The starting design is a 75-residue helical minibinder, and the modelling cannot place it with any certainty on its target, an HxlR family transcriptional regulator from Acidobacteriaceae.

The target sequence, possibly one domain of the protein: MGVSKKEISPCPIDVTLSVIDGRWKGTILWRLLDGPMRTNELRKSIPEITERMLLRHLREMTGAGILERHQEQGLPLKVHYSITPYGLTLVPVLDALCTWGREHLKRDLAT

The starting binder: SKEKEEKAKEFREHQKLLSRFLDKILEFLEKEGSEEEAKEFKKYRGMIAASFLRAFYKLSVEEQKKIIEEFKKAL

A model of the two together, with the target as the first chain:
């Protein structure tokens, strides 16, 4: 019986990338570290983001369990987003990526 | 579930309380520290909050309640 070919398990980095992939997701997470924010407050804190992109990212991050969407009862209806305890576990991961990214940009400036 | 919703609300309340406490620290740095120290605190404020909350929830419920009471006294 010959050597069986081992199946390669999905690399955990691919799982991580599937959760955090998105141009503005890191920025959104950073804004929410200090507490819940209304959608309009969050949009204003990231002037470059369009409303369409913001809502798309919020939906994806909520679906991944990183954020929680909650709606206050009453009128007018107010939607807030907050980071979850699970989302907090991503913070050191994203911080390391930001550090690496800043160093990478220095290479571009040197050219 | 009702328990999951209550925990989520409690977490948000703890995050807001911590934010008010961090405001006090920033006010101190702006008054007694240098402009650079205040800027550095602002830069890392989110990381400080996240690190604190992660450690906080590793404590027992009794220890958590005691810390919350102390934060409220300080505010």
């Amino acid at each position: 019986m010959g050597v069986s070919k081992k199946e390669i398990s999905p690399c955990p980095i691919d799982v991580t990338l599937s959760v955090i992939d998105g141009r503005w997701k890191g920025t959104i997470l950073w804004r929410l570290l200090d507490g819940p924010m209304r959608t309009n407050e969050l949009r204003k804190s990231i002037p470059e983001i369009t409303e369409r992109m913001l809502l798309r990212h919020l939906r994806e991050m909520t679906g991944a369990g990183i954020l929680e969407r909650h709606q206050e009862q009453g009128l007018p209806l107010k939607v807030h987003y907050s980071i979850t305890p699970y989302g907090l576990t991503l913070v050191p991961v994203l911080d390391a990526l930001c550090t690496w990214g800043r160093e990478h940009l220095k290479r571009d400036l040197a050219t | 579930s009702k328990e999951k919703e209550e925990k989520a609300k409690e977490f948000r309340e703890h995050q807001k309380l911590l934010s008010r406490f961090l405001d006090k620290i920033l006010e101190f740095l702006e008054k007694e520290g240098s402009e650079e120290e205040a800027k550095e605190f602002k830069k890392y404020r989110g990381m400080i909050a996240a690190s604190f909350l992660r450690a906080f929830y590793k404590l027992s419920v009794e220890e958590q309640k005691k810390i919350i009471e102390e934060f409220k006294k300080a505010l």

All structures and binding outcomes here are computed predictions, with no measurements behind them. Each variant is made from the best design so far and compared with it.

## Variant 1: position 57

What does Tyr57Leu, in the binder's second helix, do to the starting design?

Prediction: The variant is a better predicted binder. It takes up a defined position, with Leu57 resting against the target's Pro85. Leucine suits proline's nonpolar ring, and the bulkier tyrosine may fit poorly here, though there is no reliable starting pose to check this against. Leu57 is carried forward.

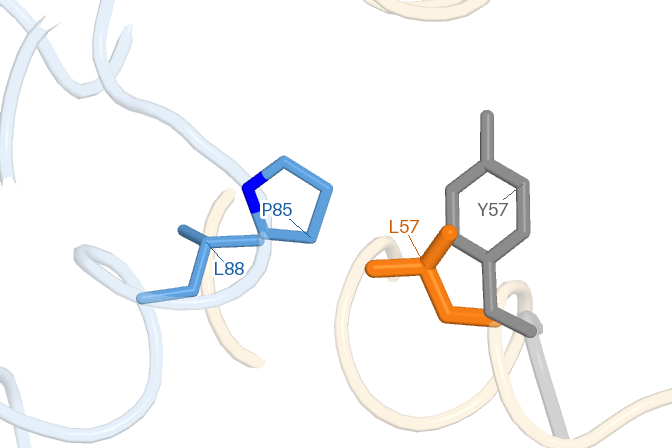
Tyr57Leu is shown with the old side chain in gray, the new one in orange, and the target's Pro85 and Leu88 in blue. Dashes in these pictures mark polar contacts in a single prediction; the text goes by what most predictions agree on, which may be fewer bonds.

## Variant 2: positions 12 and 16

How does the design respond to Arg12Lys + Lys16Glu in the first helix?

Prediction: It is predicted to bind worse, and its placement becomes uncertain. Beforehand, Arg12 lies against the target's Pro36, His70 and Ser82, with a salt bridge to Glu68 and a hydrogen bond to His70. The binder's Lys16 also touches Pro36. Lysine keeps arginine's charge but lacks its flat, branched tip, while glutamate reverses the charge at 16. Either could be responsible, and neither is kept.

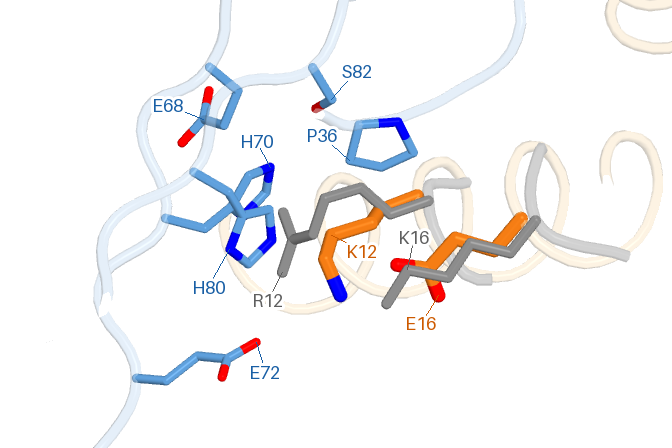
Arg12Lys + Lys16Glu appears with target residues Pro36, Glu68, His70, Glu72, His80 and Ser82.

## Variant 3: position 11

What follows when Phe11Val puts a smaller nonpolar residue in the first helix?

Prediction: The predicted effect is strongly negative. Phe11 covers the target's Thr84, Pro85 and Leu88, whereas with valine no dependable pose emerges. A short, branched side chain probably cannot span the patch that the ring covers. Phe11 stays.

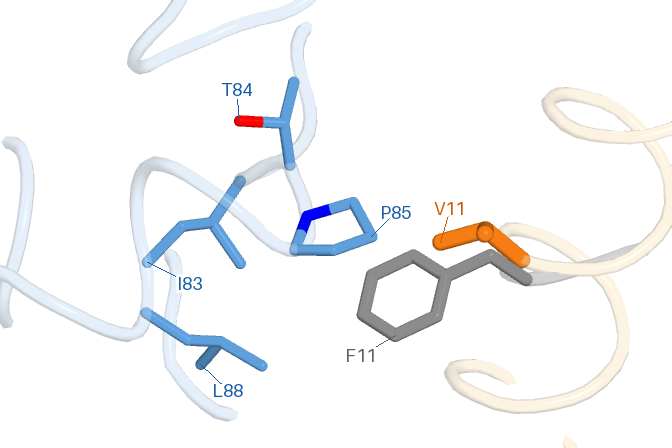
Phe11Val is laid onto the earlier design's pose, beside the target's Ile83, Thr84, Pro85 and Leu88.

## Variant 4: positions 8 and 54

What comes of Ala8Glu + Arg54Ala, in the first and second helices respectively?

Prediction: This is a far poorer predicted binder, with no settled position on the target. Ala8 only grazes the target's Glu68, so a glutamate there might bring like charges together. Arg54 leans on the target's Leu88 and Pro92, which alanine may be too short to reach. The two explanations cannot be separated, and both mutations are dropped.

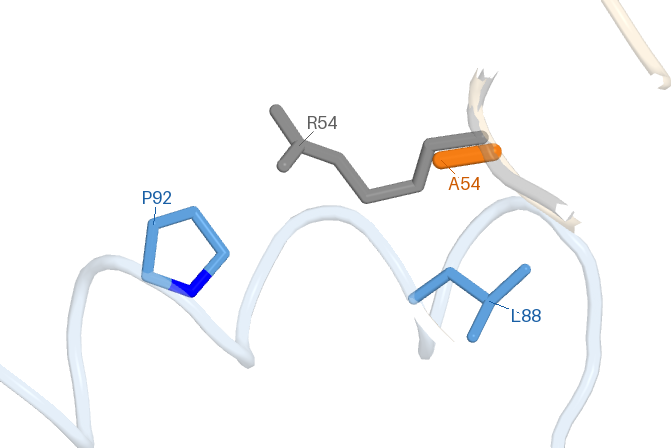
Arg54Ala is overlaid on the earlier design's pose, with the target's Leu88 and Pro92.

## Variant 5: position 54

How does Arg54Ile fare on its own?

Prediction: It is predicted to be harmless, though it brings no gain. Isoleucine keeps arginine's contact with the target's Leu88 and gives up the one with Pro92. This suggests that the hydrocarbon part of the side chain matters more here than its charge. The best design so far retains Arg54.

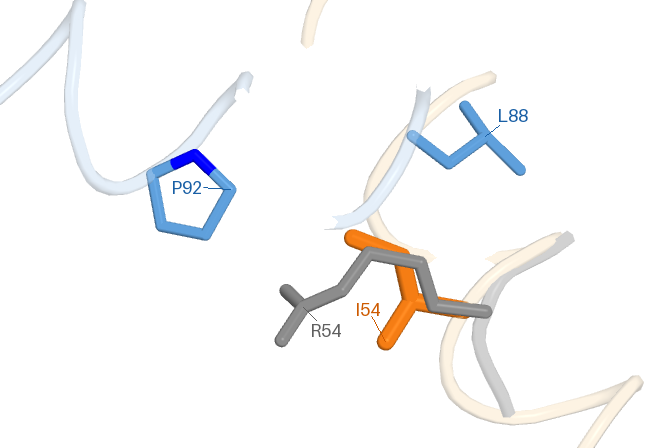
Arg54Ile is drawn next to the target's Leu88 and Pro92.

## Variant 6: position 60

What is the effect of Ser60Pro in a loop of the binder?

Prediction: The predicted effect is about neutral. Neither serine nor proline makes lasting contact with the target, and the loop seems to accept proline's more restricted backbone. The mutation is not adopted.

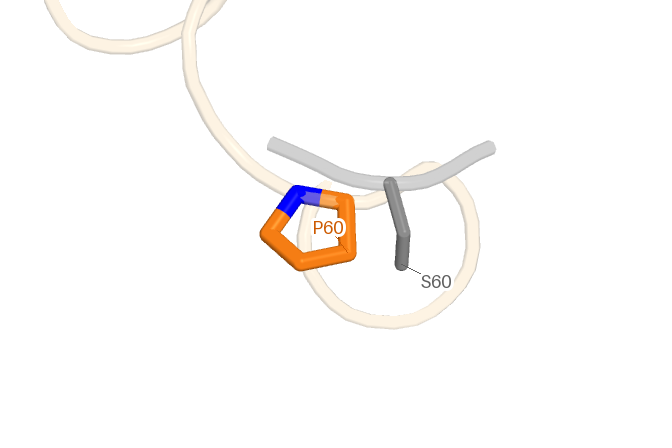
Ser60Pro is shown with no target residue close enough to draw.

## Variant 7: positions 19 and 47

What happens with Ser19Arg + Met47Asn, which alters the first and second helices?

Prediction: The modelled interaction stays about as strong. Ser19 hydrogen-bonds to the target's Asp34, while Arg19 rests against that residue and bonds to the backbone of Pro36. Met47 touches the target's Val91 and Asp95, while Asn47 hydrogen-bonds to Asp95. Elsewhere, the binder's Gln15 loses its hold on the target's Leu32 and Gly35, and the binder's Arg45 stops leaning on Asp34. Gains and losses may roughly cancel, and the pair is left out.

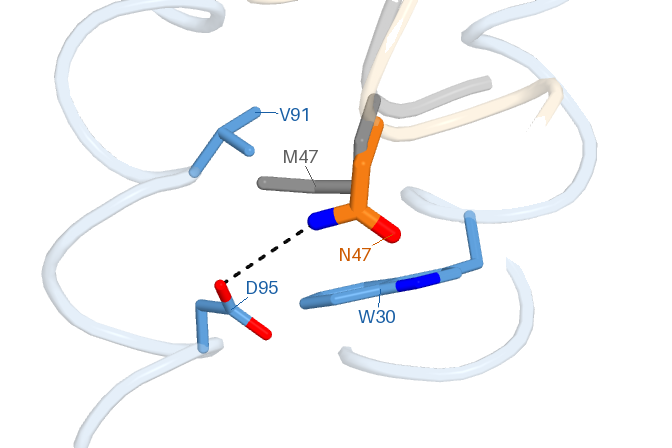
Met47Asn is seen with the target's Trp30, Val91 and Asp95.

## Variant 8: positions 11 and 12

How do the neighbouring mutations Phe11Leu + Arg12Thr affect the design?

Prediction: Together they are predicted to be very harmful, and the binder can no longer be placed reliably. Leucine replaces the ring that meets the target's Thr84, Pro85 and Leu88. Threonine has neither the charge for arginine's salt bridge to the target's Glu68 nor its reach toward His70. Both losses plausibly matter, but their shares are unknown. Phe11 and Arg12 remain.

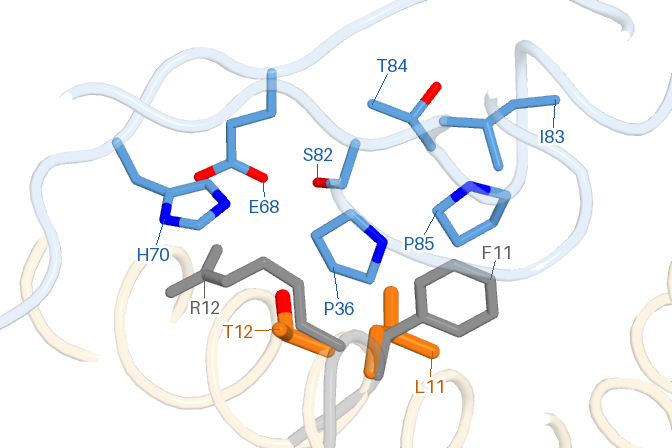
Phe11Leu + Arg12Thr is laid onto the earlier design's pose, among target residues including Pro36, Glu68, His70, Thr84 and Pro85.

## Variant 9: positions 16 and 49

What results when Lys16Phe + Ala49Tyr adds aromatic rings to the first and second helices?

Prediction: The modelled interaction gets much stronger. Ala49 scarcely reaches the target's Leu33, but Tyr49 lies against both Leu33 and Gly35. Phe16 takes over lysine's contact with the target's Pro36. Aromatic rings often sit well on proline and on the exposed backbone at glycine, so either mutation could contribute.

Nearby contacts shift too. The binder's Gln15 leaves the target's Leu32 and Gly35 to touch Pro36 and hydrogen-bond to the backbone of Ile83. The binder's Arg45 gains a bond to the target's Leu33 backbone, and its Arg12 loses contact with the target's Ser82. Both mutations are carried forward.

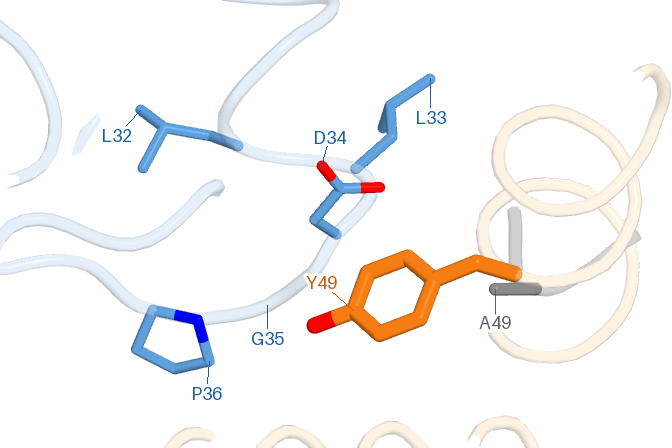
Ala49Tyr is shown beside the target's stretch from Leu32 to Pro36.

## Variant 10: position 8

What does the modest enlargement Ala8Val do in the first helix?

Prediction: The variant is predicted to bind about equally well. Valine makes fuller contact with the target's Glu68 than alanine does, but a nonpolar group probably gains little from a charged neighbour. Ala8 is retained.

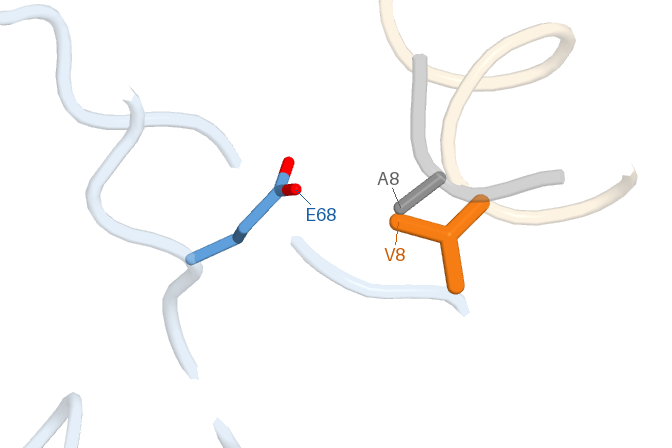
Ala8Val appears next to the target's Glu68.

## Variant 11: position 49

What happens when Tyr49Phe removes a hydroxyl group from the second helix?

Prediction: The change is predicted to be harmless. Phenylalanine meets the target's Leu33 and Gly35 just as tyrosine does, which implies that whatever this position contributes comes mainly from the ring. With no clear gain, Tyr49 stays.

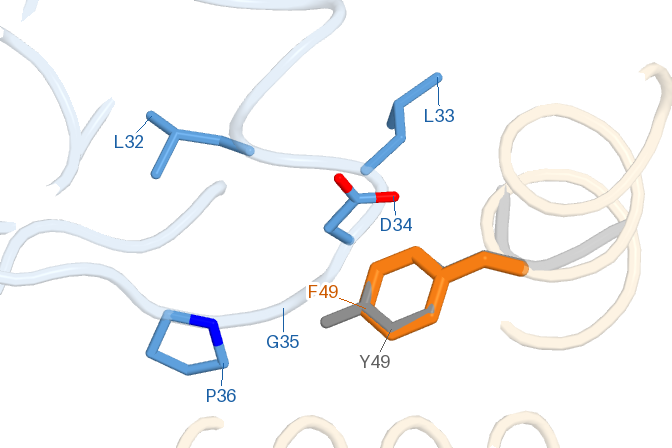
Tyr49Phe is drawn with the target's Leu32, Leu33, Asp34, Gly35 and Pro36.

## Variant 12: position 57

How does the second helix take a negative charge through Leu57Glu?

Prediction: The modelled interaction is essentially unchanged. Glutamate still rests on the target's Pro85, although the binder loses Arg12's hydrogen bond to target His70, Met47's contact with target Asp95 and Ala50's with target Leu33. Since glutamate serves about as well as leucine, the earlier gain here may owe more to removing tyrosine than to leucine's nonpolar character. Leu57 remains.

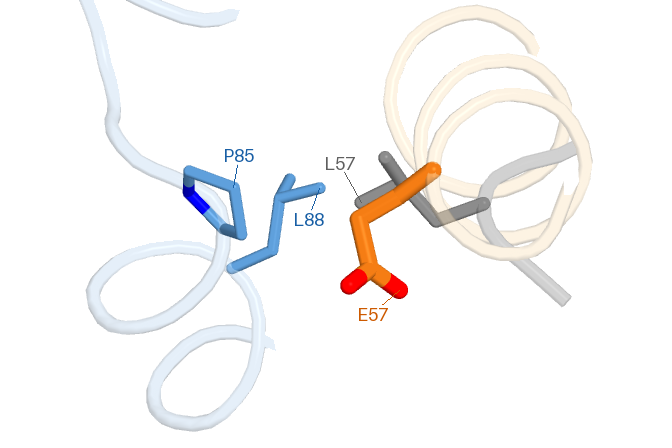
Leu57Glu is shown near the target's Pro85 and Leu88.

## Variant 13: position 46

What does Gly46Lys do by adding a long, positive side chain to the second helix?

Prediction: The predicted effect is positive. Glycine only brushes the target's Leu33. Lysine stretches along Trp30 and Leu33 of the target, hydrogen-bonds to the Trp30 backbone and forms a salt bridge with Asp34, so both its nonpolar stem and its charged tip find partners.

Meanwhile, the binder's Arg12 settles against target Glu68 but loses its bond to His70. The binder's Phe11 parts from target Leu88, and its Arg45 gives up the bond to the Leu33 backbone. The new contacts appear to outweigh these losses, and Lys46 joins the best design so far.

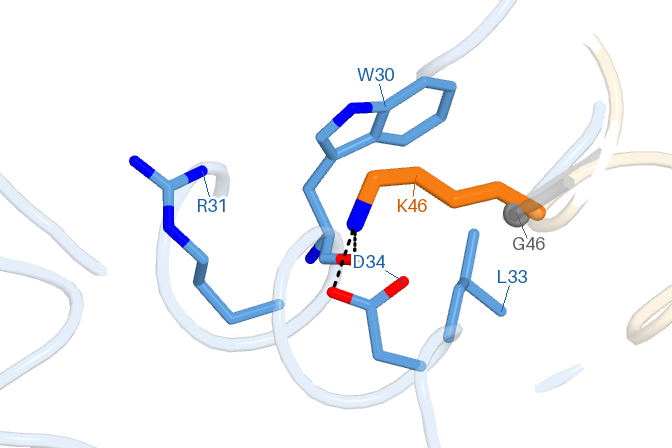
Gly46Lys is seen among the target's Trp30, Arg31, Leu33 and Asp34.

## Variant 14: positions 16 and 45

Where does Phe16Leu + Arg45Gln, in the first and second helices, leave the design?

Prediction: It becomes a poorer predicted binder. Phe16 at this stage touches the target's Pro36 and His80, whereas leucine hardly meets Pro36. Arg45 holds the target's Asp34 through packing, a salt bridge and a backbone hydrogen bond, while glutamine keeps no stable contact.

The binder's Met47 gains a contact with target Trp30, but its Arg12 no longer lies against target Glu68 and its Ser19 loses the bond to the Asp34 backbone. The missing ring, the missing charge or both may explain the decline. Neither mutation is kept.

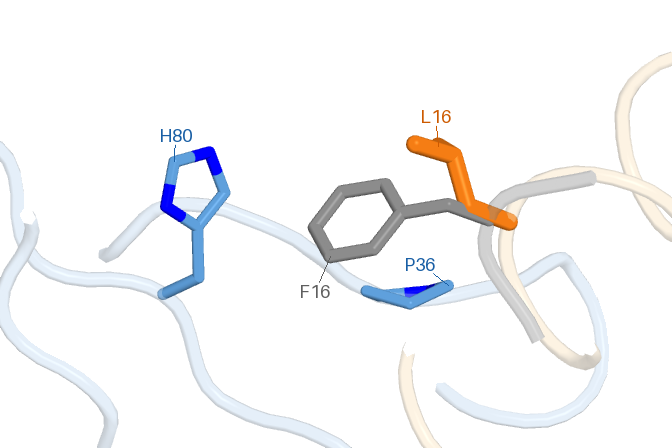
Phe16Leu is drawn beside the target's Pro36 and His80.

## Variant 15: position 74

What does Ala74Leu do near the end of the third helix?

Prediction: The variant is a comparable predicted binder. Neither residue engages the target consistently, so the extra nonpolar surface presumably adds nothing to the interface. Ala74 stays.

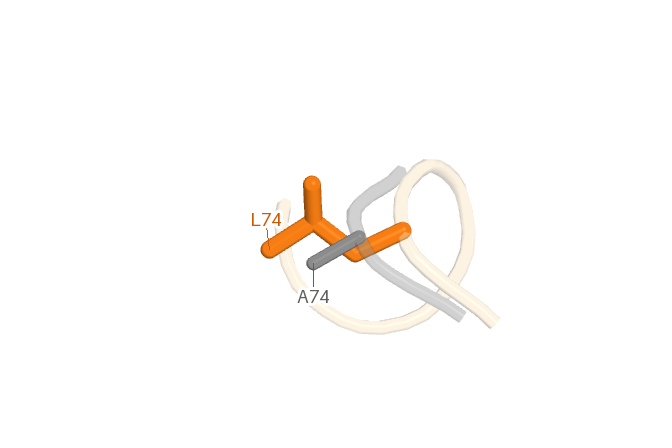
Ala74Leu appears with no target residue near enough to be drawn.

## Variant 16: position 46

How does Lys46Ile, a switch to a branched nonpolar side chain, turn out?

Prediction: The modelled interaction gets much weaker. Isoleucine still touches the target's Trp30 and Leu33, but the hydrogen bond to the Trp30 backbone and the salt bridge to Asp34 disappear. The binder's Arg12 also loses its packing against target Glu68. Lysine outperforms both glycine and isoleucine, which points to its charged tip as the valuable part, although isoleucine's branching may also fit badly. Lys46 is retained.

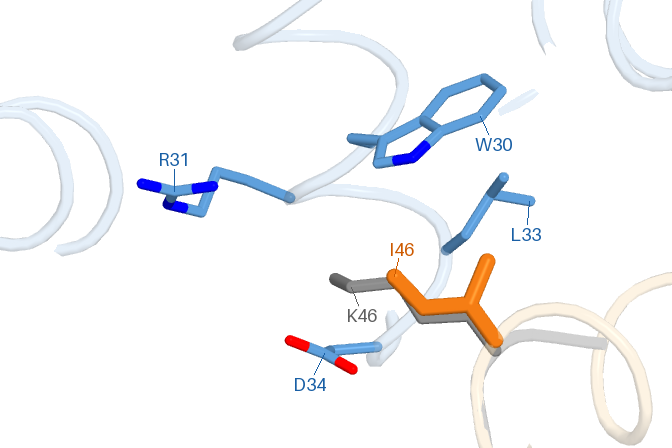
Lys46Ile is shown with the target's Trp30, Arg31, Leu33 and Asp34.

## Variant 17: position 71

What follows from Phe71Ile in the third helix?

Prediction: The design is predicted to bind much as before. Position 71 has no persistent contact with the target in either form, which probably explains why the ring can be exchanged. The mutation is not carried forward.

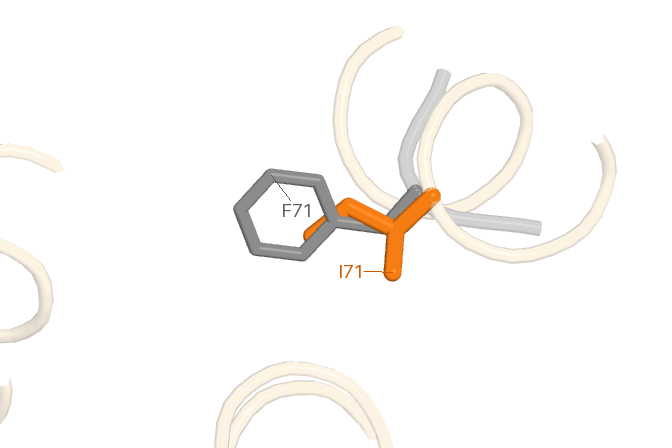
Phe71Ile is shown without target residues, as none lies close enough.

## Variant 18: position 53

What is the effect of Leu53Met, an exchange of similarly sized residues in the second helix?

Prediction: It is predicted to be harmful. Leu53 sits against the target's Leu88, while methionine only skims it. The binder's Phe11 regains contact with Leu88, evidently without making up the difference. Leucine's branched end may fill this spot better than a flexible, unbranched chain, and Leu53 stays.

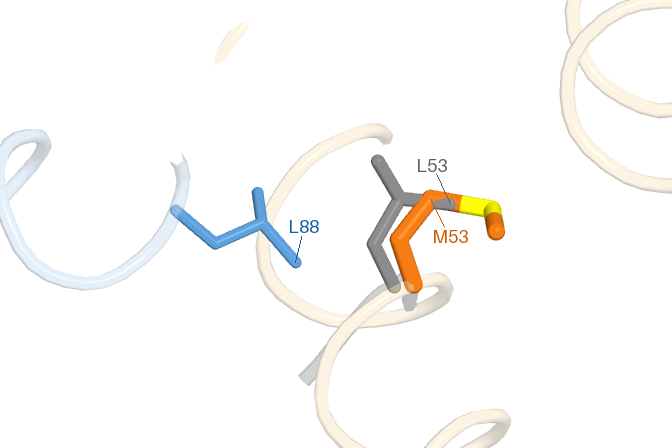
Leu53Met is drawn next to the target's Leu88.

## Variant 19: position 11

What happens when Phe11His exchanges one ring for another in the first helix?

Prediction: The variant is predicted to bind worse. Histidine keeps the contacts with the target's Thr84 and Pro85 and adds a hydrogen bond to the Ile83 backbone. The binder also gains a bond from Arg12 to target His70, and contacts from Lys46 to target Asp34 and from Ala50 to target Val91. These gains do not explain the decline, though partly burying a more polar ring may carry a cost. Phe11 is kept.

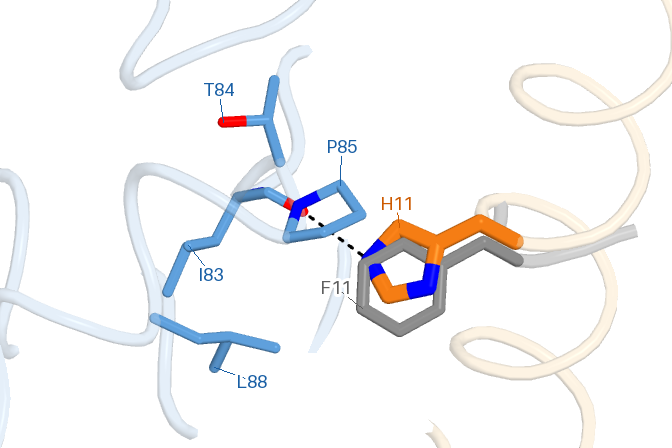
Phe11His is seen with the target's Ile83, Thr84, Pro85 and Leu88.

## The resulting design

The best design overall carries Lys16Phe + Gly46Lys + Ala49Tyr + Tyr57Leu. It is a far better predicted binder than the starting design, and its interface is modelled with confidence.

Its sequence: SKEKEEKAKEFREHQFLLSRFLDKILEFLEKEGSEEEAKEFKKYRKMIYASFLRAFLKLSVEEQKKIIEEFKKAL

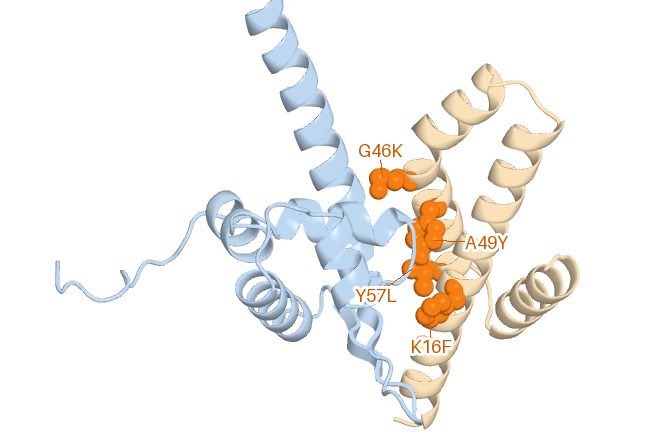
The whole final complex shows the target in pale blue, the binder in pale orange, and the side chains that differ from the start as orange spheres.

## What this target wants from a binder

The predictions favor two helices that combine nonpolar packing with well-placed positive charges. On the binder's first helix, they favor phenylalanine at 11 over the target's Thr84 and Pro85, and arginine at 12 to meet the target's Glu68 and His70. An aromatic ring at 16 covers the target's Pro36 and His80, while the binder's Gln15 and Ser19 hydrogen-bond to the target backbone.

On the second helix, they favor lysine at 46, which crosses the target's Trp30 and Leu33 and pairs with its Asp34, as the binder's Arg45 also does. Tyrosine or phenylalanine suits 49, against the target's Leu33 and Gly35. The target's Leu88 takes leucine at 53 and either arginine or isoleucine at 54, and its Pro85 accepts leucine or glutamate at 57. The preferences at 12, 16 and 45, and for a ring at 49, are less certain because they rest on paired mutations.

The predictions argue against valine or histidine at 11, glycine or isoleucine at 46, methionine at 53 and tyrosine at 57. They show no benefit from the changes tried away from the interface, at 60, 71 and 74. Nor do they reliably reward added contacts: they favor side chains whose shape and chemistry match the patch of target they face.